Q: The target is a bacterial DUF2188 domain-containing protein, and the binder is an antibody Fv.

Target sequence: MGKTSYHVIPTPKGGWAVKKEDVSRASRHFETQADAIDWAREEVKKGGGEFVVHKEDGTIRRRDSYAGSPSARDGARP

Starting design: VH: EVQLQQSGTVLARPGASVKMSCEASGYTFTRSAIHWLKKRPGQGLEWIGTIYLKDLGTSYNQRFKGKAKLTAVTSTSTAYMELSSLTNEDSAVYYCTRTAPPDSENWGLDYWGQGTTLTVSS VL: DIQMTQTTSSLSASLGDRVTISCRASQDILNLLTWYQQKPDGTVKLLIYYASNLQSGVPSRFSGSGSGTDYSLTISNLEQEDVANYFCQQSLSRYLTFGGGTKLEIK

How does this design sit on the target?

A: Every structure and outcome here is a computed prediction, not a laboratory measurement. H: and L: mark the binder's heavy and light chains, each numbered sequentially; residues without a prefix belong to the target.

In CDR-H3, H:W107 lies against target I9, T11, P12 and A17, while H:E105 rests on R25. H:H35 meets P12, and H:Y52 covers K13 and G14. In CDR-L3, L:L92 contacts I9, H54 and G58, and L:R94 forms a salt bridge with E56. This is our initial template, replaced whenever a candidate is predicted to bind better.

Q: What does L to D at position L:30 do?

A: It is predicted to be very harmful. In CDR-L1, the leucine leans on target H7 and makes a backbone hydrogen bond to K19. With aspartate, the binder cannot be placed reliably. A charge may be unwelcome at this packing site, particularly with target E21 nearby. The template stays.

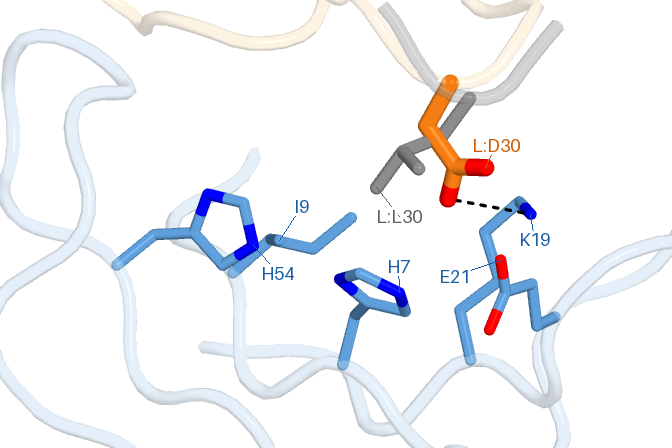
L to D at position L:30 near target H7, K19 and E21, with the old side chain gray, the new one orange and target residues blue. Dashes in these pictures mark polar contacts in a single prediction; the text goes by what most predictions agree on, which may be fewer bonds.

Q: And N to K at position L:53?

A: This candidate is predicted to bind better and becomes the template. The CDR-L2 asparagine has no stable contact, whereas lysine reaches target S24, plausibly thanks to its length. Elsewhere, H:H35 gains a hydrogen bond to the P12 backbone and L:Y95 gains one to E56, while L:L30 loses its bond to K19.

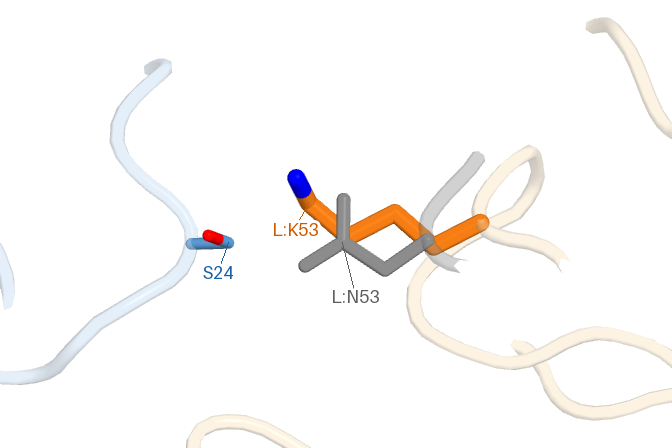
N to K at position L:53, beside target S24.

Q: What about E to D at position H:105 with W to L at position H:107?

A: The pair is predicted to be strongly deleterious and is dropped. In the template, the glutamate hydrogen-bonds to target S24 and lies along S24 and R25, while the tryptophan spans I9, T11, P12 and A17. With both side chains smaller, no dependable binding arrangement emerges. This candidate alone cannot apportion the blame.

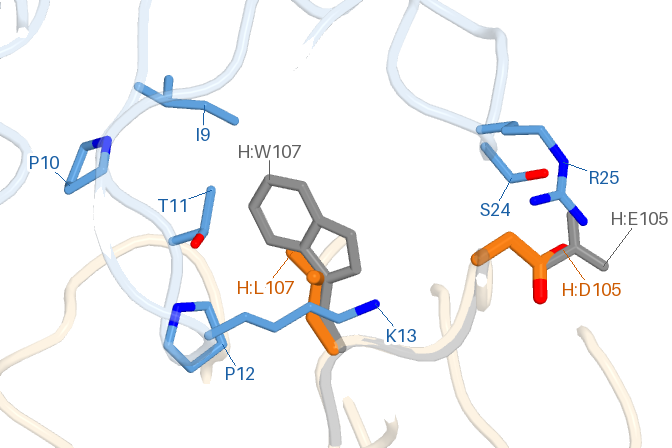
E to D at position H:105 and W to L at position H:107, overlaid on the template's pose near target I9 to K13, S24 and R25.

Q: What happens with E to D at position H:105 alone?

A: It is predicted to bind far worse. Aspartate keeps the charge but is one carbon shorter, and it no longer holds target S24 or R25. H:H35 also loses its bond to P12, and L:D28 ends up near the similarly charged E21. Negative charge by itself seems insufficient here, and the glutamate stays.

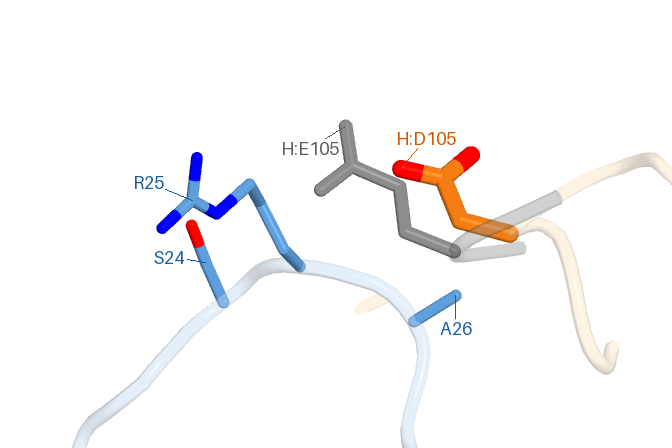
E to D at position H:105, with target S24, R25 and A26.

Q: And W to L at position H:107 alone?

A: This substitution is also predicted to be very harmful. The binder adopts a different pose, with leucine against target I60 and R63 instead of the patch around P12. The broad tryptophan ring probably helps fix the original placement in a way that a smaller hydrophobic group cannot, and the template keeps it.

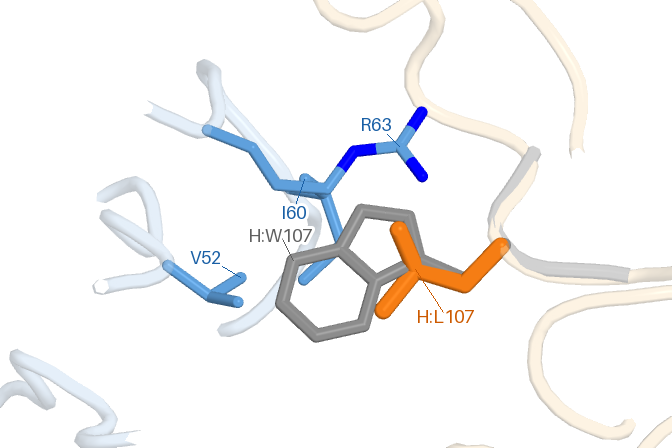
W to L at position H:107, with the binders overlaid near target V52, I60 and R63.

Q: How does S to T at position L:91 fare?

A: It is predicted to be strongly deleterious, so serine remains. This CDR-L3 serine sits against target P12, but threonine only grazes it, and the H:H35 hydrogen bond to P12 disappears. There may be too little room beside the proline for an extra methyl group.

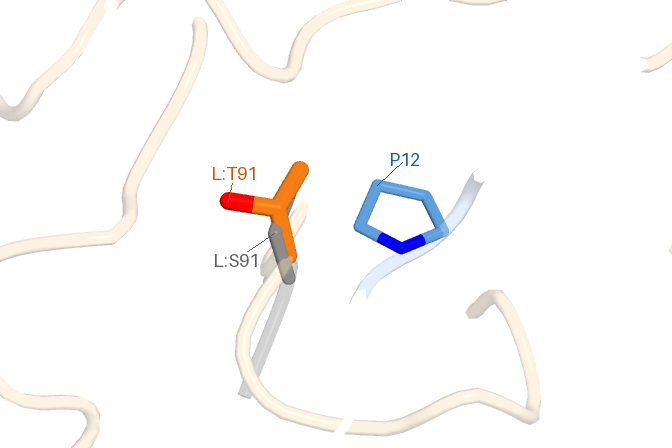
S to T at position L:91, next to target P12.

Q: What of A to V at position H:100?

A: The substitution is predicted to be neutral, leaving the template unchanged. In CDR-H3, alanine merely brushes target K13, and valine makes no lasting contact, so little seems at stake. The H:H35 bond to P12 is lost here too, which suggests that its loss alone does not explain the large setbacks elsewhere.

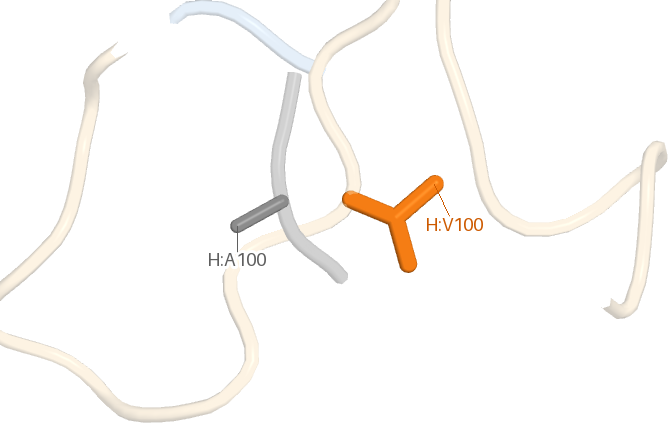
A to V at position H:100, with the binders overlaid and no target residue near enough to draw.

Q: Suppose Y to L at position H:52 comes with L to F at position L:32?

A: That candidate is predicted to bind worse, and neither substitution is kept. In CDR-H2, leucine retains target G14 but gives up the tyrosine's contact with K13. In CDR-L1, phenylalanine settles against I9 and K19, which the leucine hardly reaches. H:E105 also loses R25. Removing the ring beside K13 may outweigh the added packing, though the two effects are not separated.

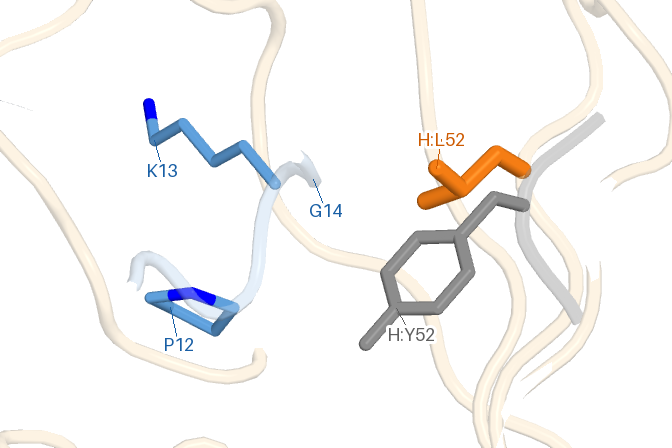
Y to L at position H:52, with target P12, K13 and G14.

Q: What does L to Y at position L:92 bring?

A: It is predicted to be harmful, so leucine stays. Tyrosine preserves the contacts with target I9, H54 and G58 and adds hydrogen bonds to H54 and the G58 backbone. H:P102 gains contacts too, but H:H35 loses its bond to P12, H:T99 leaves P12, and H:E105 leaves R25. The larger ring may shift the binder enough to cost more than the new bonds repay.

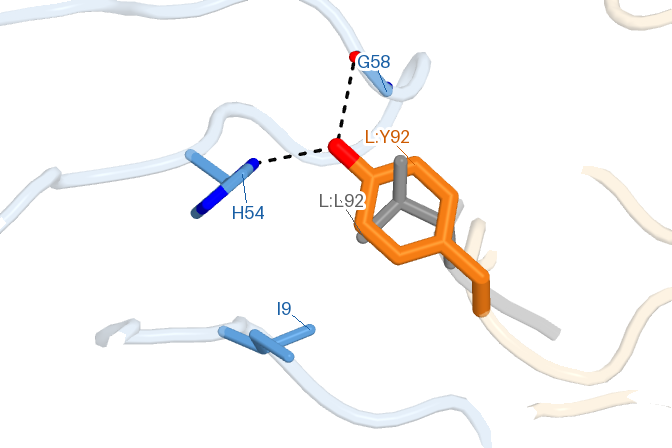
L to Y at position L:92, among target I9, H54 and G58.

Q: And Q to S at position L:27?

A: The candidate is predicted to bind worse and is set aside. This CDR-L1 glutamine hydrogen-bonds to the backbone of target G58, which serine appears too short to reach. L:L92 also loses G58, L:Y95 loses its bond to E56, and L:D28 approaches the negatively charged E21.

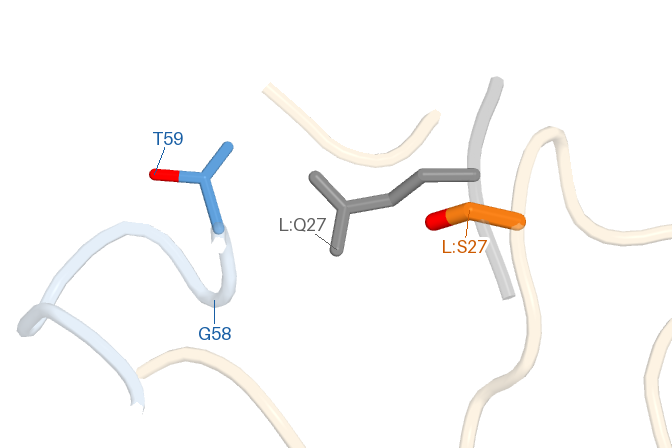
Q to S at position L:27, near target G58 and T59.

Q: How about N to K at position H:106 plus R to K at position L:94?

A: Together they are predicted to be very harmful, and both are discarded. The backbone hydrogen bond from H:106 to target K13 survives. At L:94, lysine keeps the salt bridge and backbone bond with E56, but loses arginine's contact with P10 and its hydrogen bonds to the T11 and G15 backbones. Arginine's forked guanidinium group can link several partners at once, making its loss a plausible cause, although neither substitution is tested alone.

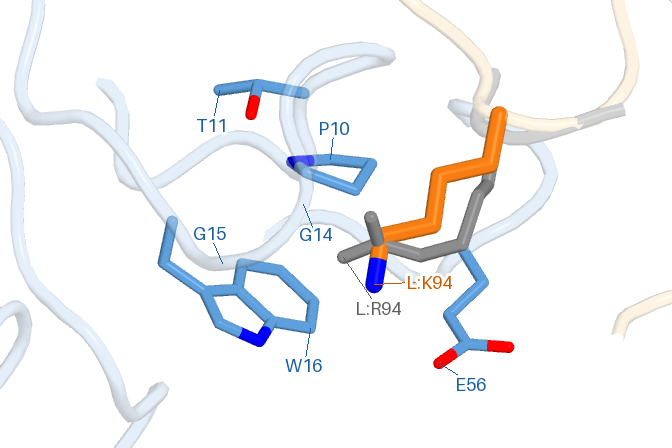
R to K at position L:94, with target P10, T11, G15 and E56.

Q: What follows from W to Y at position H:107 and Y to R at position L:95?

A: This combination is predicted to bind much worse, and the template stands. H:Y107 touches target T11 and K13 and hydrogen-bonds to S27, but lacks tryptophan's contacts with I9, P12 and A17. In CDR-L3, L:R95 retains D57 yet loses the tyrosine's packing and hydrogen bond with E56, despite its complementary charge. Either change could be responsible.

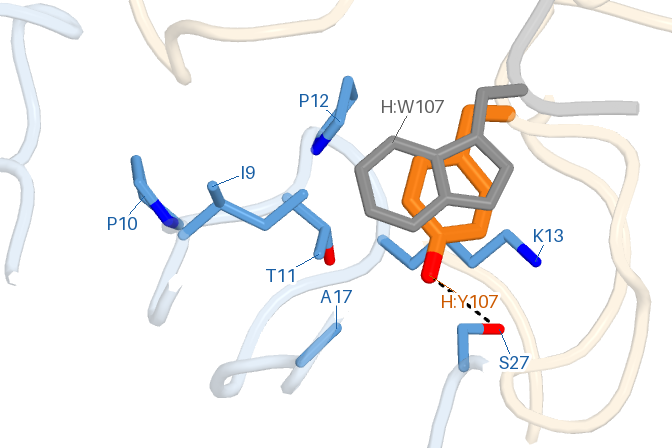
W to Y at position H:107, with target I9 to K13, A17 and S27.

Q: And E to A at position H:105 with L to V at position L:30?

A: They are predicted to be strongly deleterious and are not adopted. Alanine loses the glutamate's contacts with target S24 and R25, while valine still meets H7 as leucine does. L:Y95 also loses its bond to E56. The missing contacts point toward H:105, echoing the aspartate result, but valine may contribute.

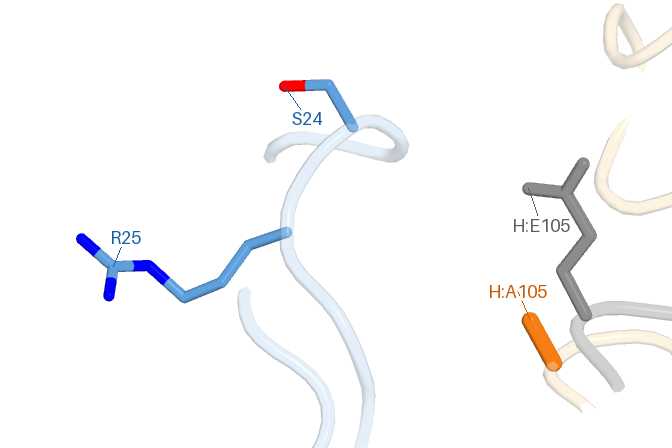
E to A at position H:105, beside target S24 and R25.

Q: What about P to K at position H:101 with L to V at position L:92?

A: The pair is predicted to be harmful, so the template is retained. In CDR-H3, lysine keeps proline's backbone hydrogen bond to target K13. Valine, however, only skims I9, H54 and G58, where leucine fits closely. It may be too short for that patch, though replacing a rigid proline could matter as well.

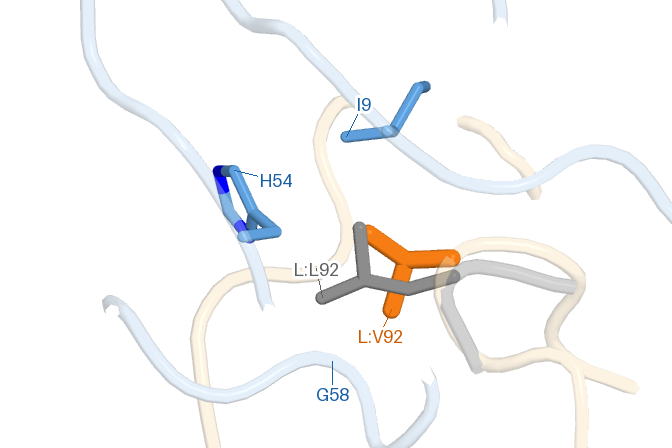
L to V at position L:92, with target I9, H54 and G58.

Q: How do E to N at position H:105 and W to E at position H:107 behave together?

A: They are predicted to be harmless, with no gain to displace the template. H:N105 touches target A26 instead of S24 and R25. H:E107 gives up I9 and A17 but hydrogen-bonds to T11 and H29 and lies against P12 and K13. Meanwhile, L:L32 picks up I9 and L:L96 picks up P12. These new contacts may compensate for the missing ring, so neither original residue appears indispensable in every context.

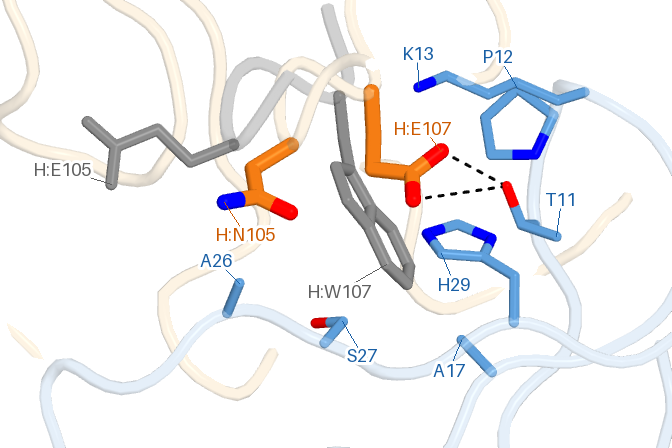
E to N at position H:105 and W to E at position H:107, with target T11, P12, K13, A26 and H29.

Q: What of W to V at position H:107 with L to F at position L:96?

A: This candidate is predicted to bind far worse and is dropped. Of tryptophan's partners, valine retains only target P12. In CDR-L3, phenylalanine firms up leucine's marginal contact with that proline. Valine offers neither tryptophan's breadth nor glutamate's hydrogen bonds, which may explain the result, although crowding by phenylalanine is also possible.

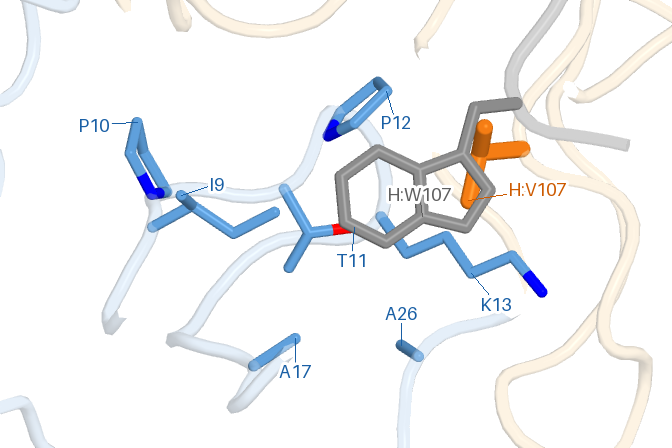
W to V at position H:107, near target I9 to K13, A17 and A26.

Q: And Y to F at position H:52 with S to D at position H:104?

A: The pair is predicted to be beneficial and joins the template. Phenylalanine covers target K13 and G14 as tyrosine does, so those contacts need no hydroxyl. In CDR-H3, aspartate lacks serine's backbone bond to K13 and only just reaches R25, while L:R94 loses its bond to T11. The contacts do not explain the gain. Attraction between aspartate and R25 is conceivable, but neither substitution can take individual credit.

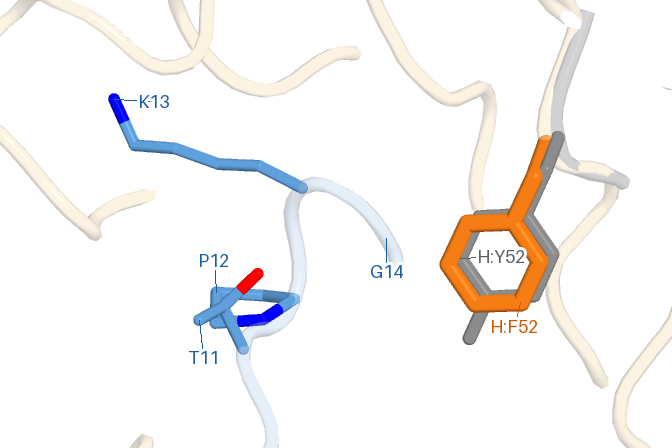
Y to F at position H:52, with target T11, P12, K13 and G14.

Q: Which design is best overall?

A: It carries N to K at position L:53, Y to F at position H:52 and S to D at position H:104. It is predicted to bind far better than the starting design, with a confidently modelled interface.

Final design: VH: EVQLQQSGTVLARPGASVKMSCEASGYTFTRSAIHWLKKRPGQGLEWIGTIFLKDLGTSYNQRFKGKAKLTAVTSTSTAYMELSSLTNEDSAVYYCTRTAPPDDENWGLDYWGQGTTLTVSS VL: DIQMTQTTSSLSASLGDRVTISCRASQDILNLLTWYQQKPDGTVKLLIYYASKLQSGVPSRFSGSGSGTDYSLTISNLEQEDVANYFCQQSLSRYLTFGGGTKLEIK

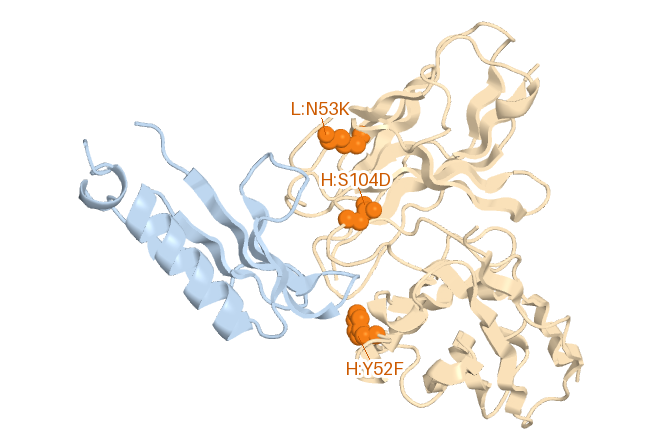
The whole final complex, with the target pale blue, the binder pale orange and side chains that differ from the start as orange spheres.

Q: What does this target want from a binder?

A: The predictions favor close coverage of target I9 to G15: a broad tryptophan at H:107, an aromatic ring at H:52 and a small serine at L:91 beside P12. They favor arginine at L:94 to link that stretch to E56, supported by tyrosine at L:95. Leucine at L:92 suits the I9, H54 and G58 patch, with glutamine at L:27 reaching G58 and leucine at L:30 against H7. Around S24 and R25, they prefer long polar side chains, glutamate at H:105 and lysine at L:53, and accept aspartate at H:104 alongside H:F52.

They argue against aspartate at L:30 or H:105, added bulk at L:91 or L:92, a shorter side chain at L:27, and small hydrophobic residues at H:107. Asparagine at H:105 with glutamate at H:107 offers a roughly equal alternative. Otherwise, preserving a charge or adding a hydrogen bond is no assurance of better predicted binding when existing contacts are lost.